# Notebook: a nanobody on the acetolactate synthase small subunit

The surface covered here is a mixed one: the end of a helix, an exposed strand and the loops beside them. It offers acidic side chains, a prominent lysine, an arginine and small greasy patches. It belongs to the small subunit of acetolactate synthase from Agathobaculum, possibly one domain of it. The binder is a nanobody (VHH). Every structure and every binding effect below is computed; none has been measured.

Target sequence: MVLEQIMKQLAKLEEVMHVVHLEEDSSCCSELVFVKLHTPDGGVRSDIRQLCDLYGARVVDTQESEIIIELSEVPSRIDAFLDVISNFKILEMSRSGVTAIEK

Starting binder sequence: EVQLVESGGGLVQPGGSLRLSCTASGMLSSILDMGWYRQAPGNQRELAATITKGGYIYYADSVKGRFTISRDKNTVYLQMNSLKPEDTAVYYCHLSLLIGRPRISDYWGQGTQVTVSS

Backbone model:
């Protein structure tokens, strides 16, 4: 009785975790982020452009002292990118949230 | 909650020096940058100096060479030398935090008056 109830609860939990695992492993997902950065000089702009190249981000707007960049990636790579890019002064940031489709 | 405690303002003569300090306390997750904005009467608040978590430092052109920003953990300092009447303003400590699924939150001190006058 107790063991049977535990096994039923574990099976239900495993089914939920299986569904979540399938969505993560068998899904394509992407998220979009825009980041506005303060760029007081060309050296900072150059450093940011190099980081964009490494992560696959693109420059979408350039002003005298500001740059807007865009990255479309899986959330974990966006998080990694934001950790590195936050070494510069971030003025604004906008994230779309995750979009996903099963493979 | 986040609190910013500022000190060090006051009245000085042209050519004088002041040192501002600001200590952040409370629920501090990941500090992105700390710095100082200033606002003179009739003007918009402007960034004077900032230092990021990576140690990148920015100064406005109007203060470059005269002001020095530094940071020790949750405290930021602004050494202001060779002060001019144009530096008269309320100086606001500013803090950016990265919180949650990351979003940026900005926090401001109460402001401290700096007056440069003979």
């Amino acid at each position: 009785m107790v063991l049977e109830q535990i096994m039923k609860q574990l099976a239900k939990l495993e089914e939920v975790m299986h569904v979540v695992h399938l969505e993560e492993d068998s899904s394509c997902c992407s998220e979009l982020v825009f980041v506005k950065l303060h760029t007081p000089d060309g050296g900072v702009r150059s450093d940011i452009r190099q980081l964009c190249d490494l992560y696959g981000a693109r420059v979408v707007d350039t002003q005298e002292s500001e740059i807007i960049i865009e990255l479309s990636e899986v959330p974990s790579r966006i998080d990694a990118f934001l950790d590195v890019i936050s070494n510069f002064k971030i003025l604004e940031m906008s994230r779309s949230g995750v979009t996903a489709i099963e493979k | 909650e986040v609190q910013l405690v500022e000190s060090g303002g006051g009245l000085v003569q042209p050519g004088g020096s002041l040192r501002l300090s600001c200590t952040a306390s409370g629920m501090l997750s990941s500090i992105l940058d700390m710095g100082w904005y200033r606002q003179a009467p009739g003007n918009q608040r402007e960034l004077a100096a900032t230092i990021t978590k990576g140690g990148y430092i920015y100064y406005a052109d109007s203060v470059k060479g005269r002001f020095t920003i530094s940071r020790d953990k949750n405290t930021v300092y602004l050494q202001m030398n060779s002060l001019k009447p144009e530096d008269t303003a309320v100086y606001y400590c500013h803090l950016s935090l990265l919180i949650g699924r990351p979003r940026i939150s900005d926090y401001w001190g109460q402001g401290t008056q700096v007056t440069v006058s003979s």

Numbering is sequential along each chain as shown, not an antibody scheme. At the start, binder D33 (CDR1) pairs with target K89, which also lies against L47 and T50. T52 (CDR2) hydrogen-bonds to the backbone of N87, and K53 pairs with D83. Y56 covers V44, and Y58 covers H38 and P40. In CDR3, R101 pairs with E31, P102 rests on R95, and I104 sits on I90 and M93. This design is the first reference; each mutant is compared with the reference current at the time.

## Y56T/Y58N/P102Y/R103E

Relative to the reference, Y56T/Y58N/P102Y/R103E is predicted to weaken the association with the target by a large margin. Before the edits, Y56 and Y58 in CDR2 cover V44, H38 and P40, P102 rests on R95, and R103 only grazes M93. The mutant's pose is too uncertain to read new contacts. Losing two aromatic rings from CDR2 may contribute, but four edits move together and none can be blamed alone. The reference stays.

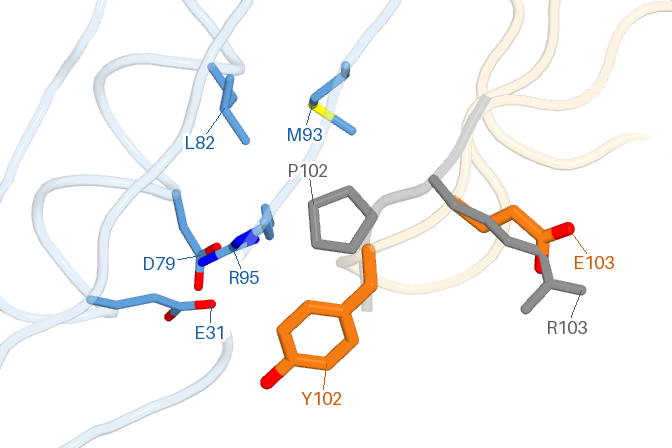
P102Y and R103E laid onto the earlier design's pose, with old side chains gray, new ones orange and target residues E31, D79, L82, M93 and R95 blue. Throughout, dashed lines are the polar contacts of just the one model drawn; some don't hold up in repeat predictions, and the text doesn't count them.

## D33E/T52M/Y56Q/R101K

D33E/T52M/Y56Q/R101K on the binder: predicted binding far down vs. the reference. D33 and R101 supply salt bridges to K89 and E31, T52 bonds to the N87 backbone, and Y56 covers V44. No trustworthy pose shows what replaces them. D33E and R101K keep their charges, whereas methionine cannot make threonine's side-chain hydrogen bond; that loss may matter, though the edits are not separated. The reference is unchanged.

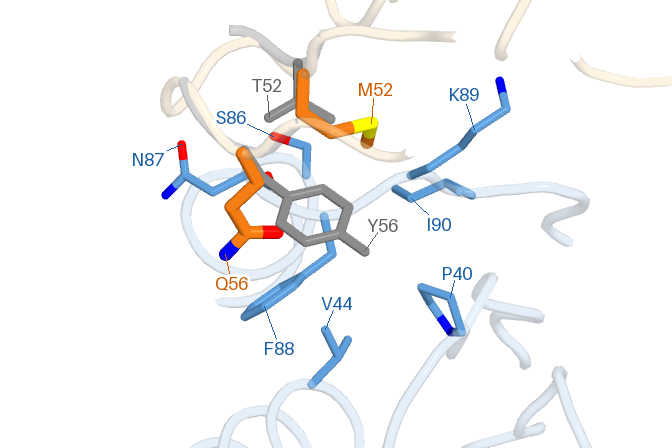
T52M and Y56Q laid onto the earlier design's pose, near target residues P40, V44, S86, N87, F88, K89 and I90.

## G54T

Applied to this binder, G54T is predicted to be detrimental to binding the target, by a clear but not extreme amount. G54 sits in CDR2 and makes only slight contact with N87. The threonine's contacts cannot be read with confidence. Since this is a single edit, the loss belongs to it; a plausible reason is that there is little room for a side chain beside N87. The reference keeps its glycine.

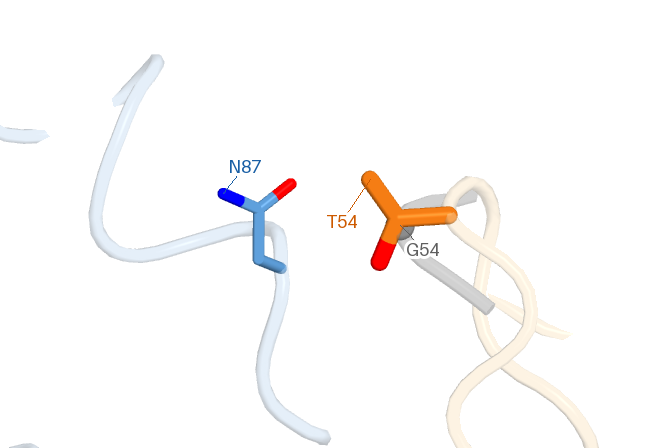
G54T beside target residue N87.

## R103F

Note: R103F is expected to leave the complex with the target about as it was. Residue 103 lies in CDR3, at the fringe of M93. Arginine touches that methionine only lightly, and phenylalanine does the same. The larger aromatic surface probably gains nothing because it finds little to cover. The edit is not carried forward.

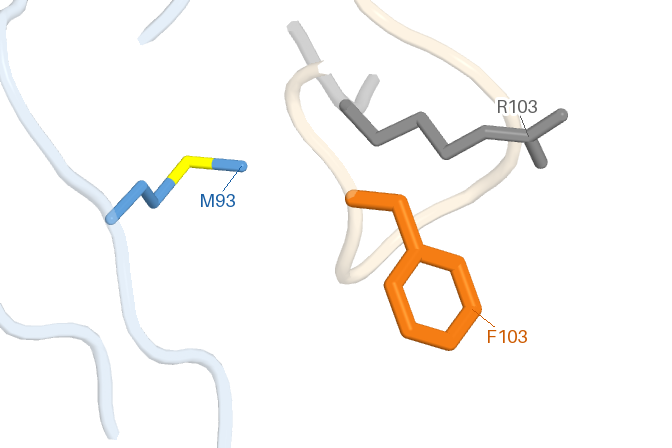
R103F near target residue M93.

## L32D/T52R/L98K/R101S

The L32D/T52R/L98K/R101S variant of the binder loses a great deal of affinity in the prediction. In the reference, L32 (CDR1) skims S86 and L98 (CDR3) skims M93, while T52 holds the N87 backbone and R101 pairs with E31. The mutant yields no dependable pose. R101S removes the positive charge that faces E31, a likely cost, but three other edits share the result. The reference stays.

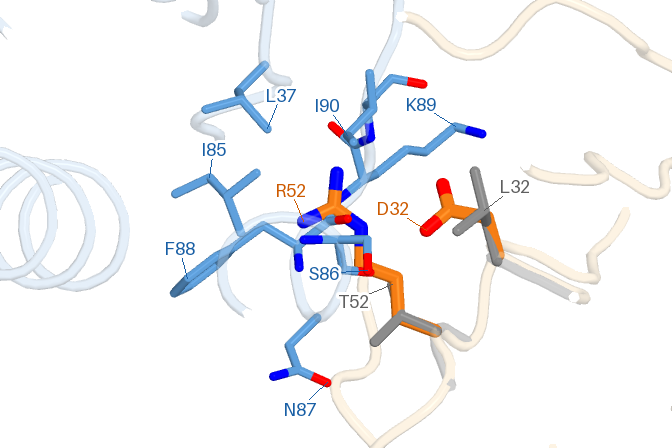
L32D and T52R laid onto the earlier design's pose, near target residues L37, I85, S86, N87, F88, K89 and I90.

## L32I/K53R/S96D/R103G

The L32I/K53R/S96D/R103G variant probably binds about as strongly as the reference, according to the model. R53 keeps the salt bridge with D83 and the hydrogen bond to S86. I32 now rests on S86, and D96 in CDR3 forms a new salt bridge with K89. G103 still only grazes M93. Elsewhere, Y56 gains a hydrogen bond to D47, while L47 leaves K89 and P102 leaves R95. Gains and losses may cancel, though the contacts alone cannot prove it. None of these edits is kept.

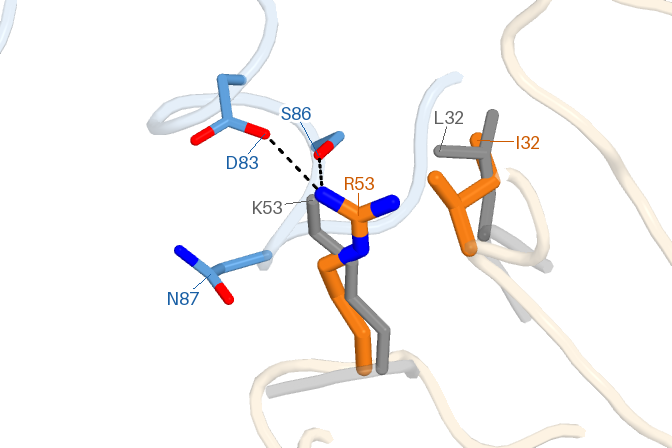
L32I and K53R near target residues D83, S86 and N87.

## L32F/G54D/Y56G/I104H

Relative to the reference, L32F/G54D/Y56G/I104H is predicted to weaken the association with the target severely. Y56 had covered V44, and I104 had sat on I90 and M93; L32 and G54 had only light contacts. The new pose is not reliable enough to describe. Glycine at 56 has no side chain to cover V44, which may be part of the loss, but the bundle hides each edit's share. The reference is unchanged.

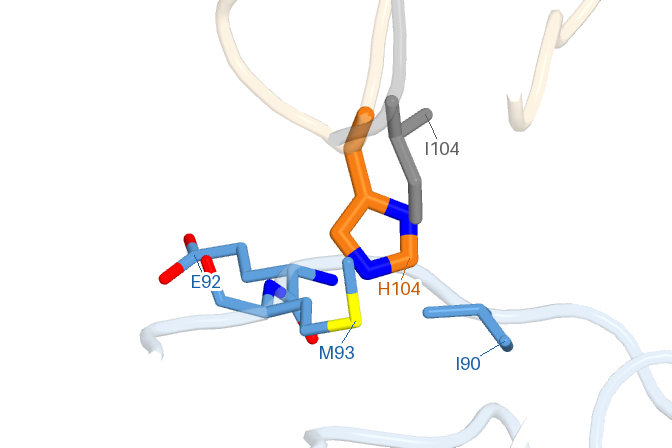
I104H laid onto the earlier design's pose, near target residues I90, E92 and M93.

## P102Y

P102Y on the binder: predicted binding far up vs. the reference. The CDR3 proline touched only R95. Tyrosine lies against E31, R95 and G97 and hydrogen-bonds to E31. Nearby, R101 gains a salt bridge with D79 and a backbone hydrogen bond to R95. As a single edit, P102Y earns the gain, probably because tyrosine combines a broad ring with a polar hydroxyl. The same edit was present in the very first mutant, where its companions presumably outweighed it. Y102 enters the reference.

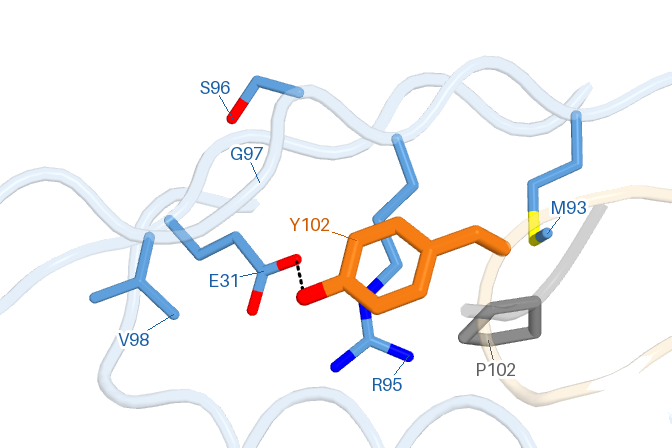
P102Y with the old binder laid onto the new pose, near target residues E31, M93, R95, S96, G97 and V98.

## K53Y/D106H

Applied to this binder, K53Y/D106H is predicted to be beneficial for binding the target, a clear step up. Y53 in CDR2 gives up lysine's salt bridge with D83 and finds no steady partner. In CDR3, D106 had no steady contact, whereas H106 hydrogen-bonds to the backbone of L91. R101 also reaches D83 and the D79 backbone, and I104 now touches E92. The new CDR3 contacts may compensate for the lost lysine pair, but the two edits are not tested apart. Both join the reference.

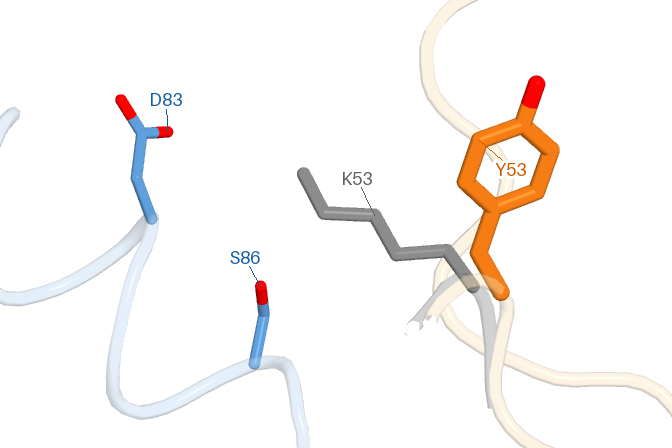
K53Y near target residues D83 and S86.

## Y102L

Note: Y102L is expected to weaken the complex with the target, plainly rather than drastically. Y102 had bonded to E31 and covered E31, R95 and G97. Leucine only grazes M93 and R95. It has neither the hydroxyl nor the ring, which probably explains the drop. The reference keeps Y102.

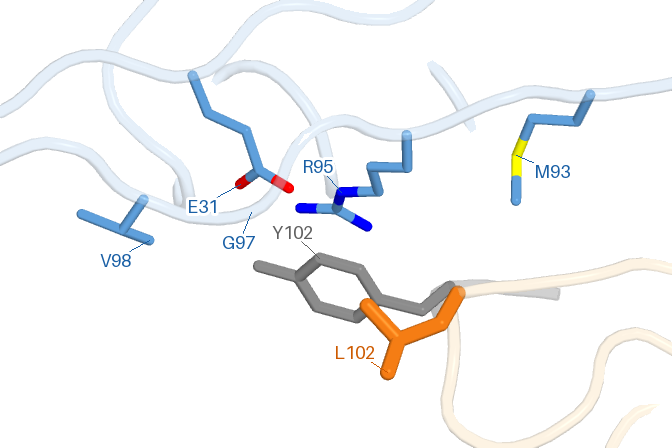
Y102L near target residues E31, M93, R95, G97 and V98.

## G54D

The G54D variant of the binder loses much of its affinity in the prediction. D54 presses on N87 more than glycine did, and Y37 gains a hydrogen bond to K89. Yet T52 comes away from K89, and Y56 comes away from V44. As with G54T, a side chain here seems to crowd the loop, this time with visible losses next door. Extra contact at one position does not guarantee a better interface. The reference keeps G54.

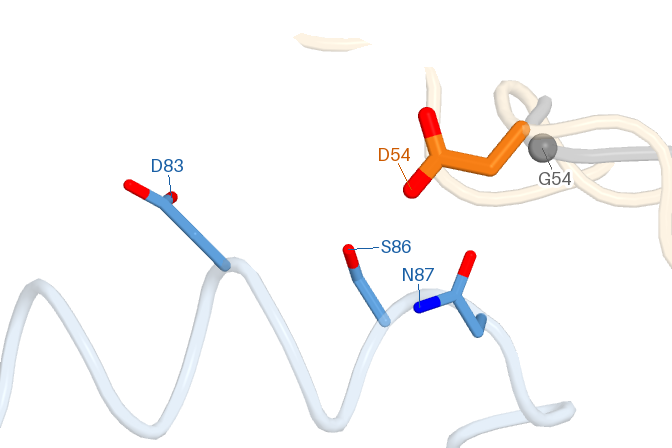
G54D near target residues D83, S86 and N87.

## S30K/L97Q/R103N/I104L

The S30K/L97Q/R103N/I104L variant probably binds more strongly, a clear predicted gain. S30 in CDR1 had no steady contact; K30 forms a salt bridge with D83. In CDR3, Q97 touches nothing steadily, as L97 did, and N103 still skims M93. L104 keeps E92 and M93 but leaves I90. R101 lets go of D83 and the D79 backbone, keeps its D79 salt bridge and lies on R95. A positive charge opposite D83 is a reasonable source of the gain, but the four edits were not separated. All four join the reference.

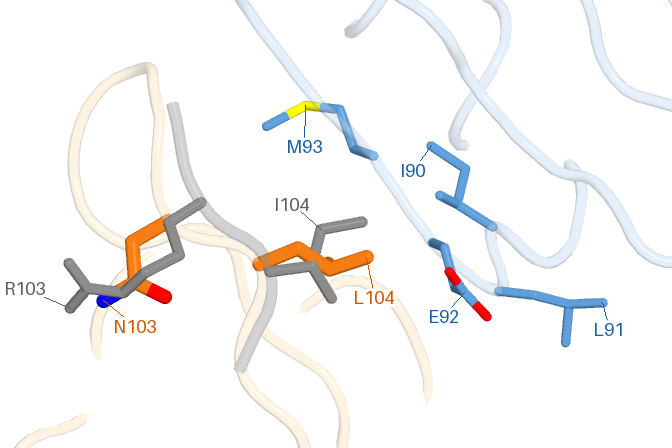
R103N and I104L near target residues I90, L91, E92 and M93.

## G54F/R101Y/Y102I/H106E

Relative to the reference, G54F/R101Y/Y102I/H106E is predicted to weaken the association with the target greatly. F54 covers Q9 and N87. Y101 loses arginine's salt bridge with D79, though it touches D79, L82 and D83 and hydrogen-bonds to D83. I102 loses the bond to E31, and E106 no longer holds the L91 backbone. The lost polar contacts probably outweigh the new packing, with no single edit identifiable as the cause. The reference stays.

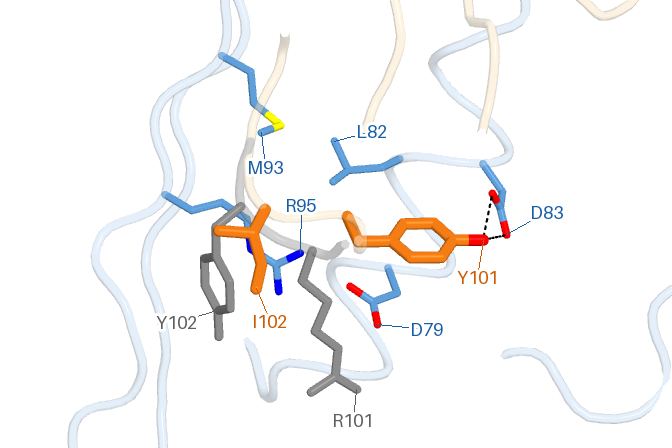
R101Y and Y102I with the old binder laid onto the new pose, near target residues D79, L82, D83, M93 and R95.

## G54E/R101K

G54E/R101K on the binder: predicted binding far down vs. the reference. K101 retains the D79 salt bridge and adds a backbone hydrogen bond to R95. E54 presses on N87, while T52 loses its bond to the N87 backbone and its contacts with N87 and F88. Crowding by E54 is a plausible cause, in line with the single edits at 54, but lysine's share remains unknown. Neither edit is kept.

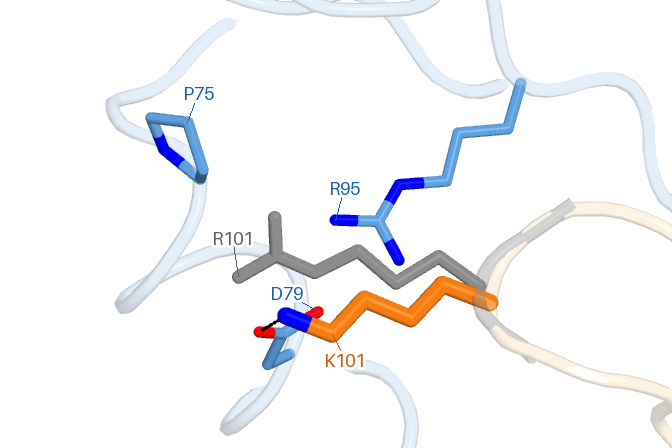
R101K near target residues P75, D79 and R95.

## K30R/D33E/R101Y/Y102I

Applied to this binder, K30R/D33E/R101Y/Y102I is predicted to be strongly detrimental to binding the target. R30 and E33 preserve the salt bridges with D83 and K89. Y101 again swaps the D79 salt bridge for a hydrogen bond to D83 and wider packing, and I102 again loses E31. Given what Y102L did alone, the missing tyrosine at 102 is a likely contributor, not a proven sole cause. The reference is unchanged.

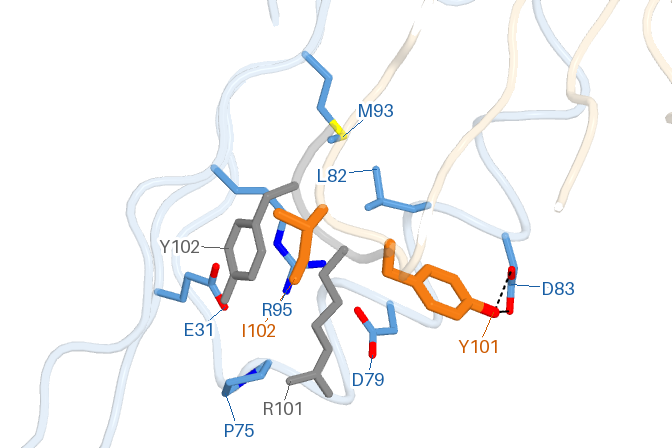
R101Y and Y102I near target residues E31, P75, D79, L82, D83, M93 and R95.

## Y58L

Note: Y58L is expected to weaken the complex with the target substantially. Y58 in CDR2 had covered H38 and P40; L58 shifts to K89 instead. Y37 gains a hydrogen bond to K89 and Y56 touches N87, but Y56 leaves V44. Leucine lacks the aromatic ring that spans H38 and P40, which probably accounts for much of the loss. Y58 stays.

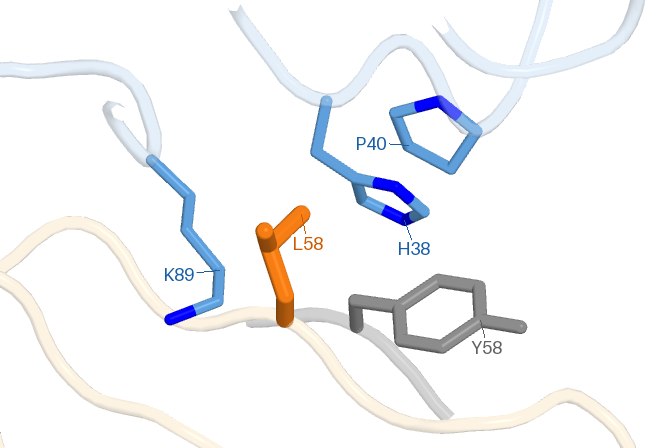
Y58L near target residues H38, P40 and K89.

## The final reference

The best design carries S30K, K53Y, L97Q, P102Y, R103N, I104L and D106H. It is predicted to bind far better than the starting design, with a confident modelled interface; whether it really binds is unknown.

Final binder sequence: EVQLVESGGGLVQPGGSLRLSCTASGMLSKILDMGWYRQAPGNQRELAATITYGGYIYYADSVKGRFTISRDKNTVYLQMNSLKPEDTAVYYCHLSQLIGRYNLSHYWGQGTQVTVSS

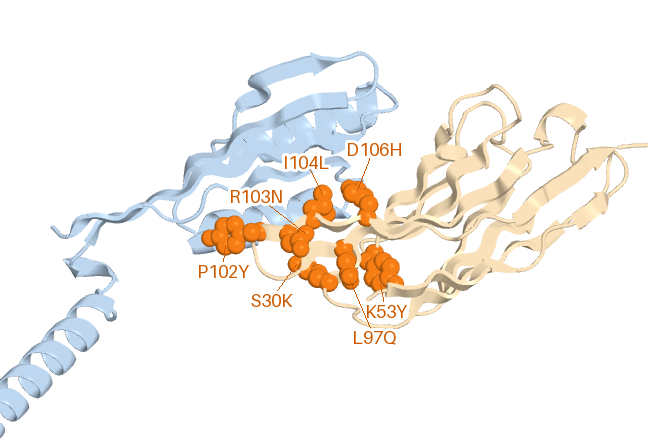
The whole final complex, with the target pale blue, the binder pale orange and side chains that differ from the start shown as orange spheres.

## What this target wants from a binder

The predictions favor tyrosine at 102 most clearly: it gains over proline and loses when cut to leucine, each tested alone. This part of the target, around E31, R95 and G97, seems to want a ring and a hydroxyl together. Tyrosine at 58 is similarly supported over leucine for covering H38 and P40. Glycine at 54 is worth keeping: threonine and aspartate both cost binding alone, and the bundles with larger side chains there also fell.

Charge matching is a sensible guide, held with more doubt. The best design sets K30 against D83, D33 against K89 and R101 against D79, but none of these pairs was tested by a single edit. The same caution covers T52 on the N87 backbone, Y56 on V44, H106 on the L91 backbone and L104 beside E92 and M93. Position 103 looks permissive: phenylalanine alone changes little, while its other replacements came only in bundles.

The predictions advise against trading Y102 or Y58 for a plain aliphatic side chain, filling the space at G54, or counting contacts as if each were a gain. Several mutants make new contacts and are still predicted to bind worse.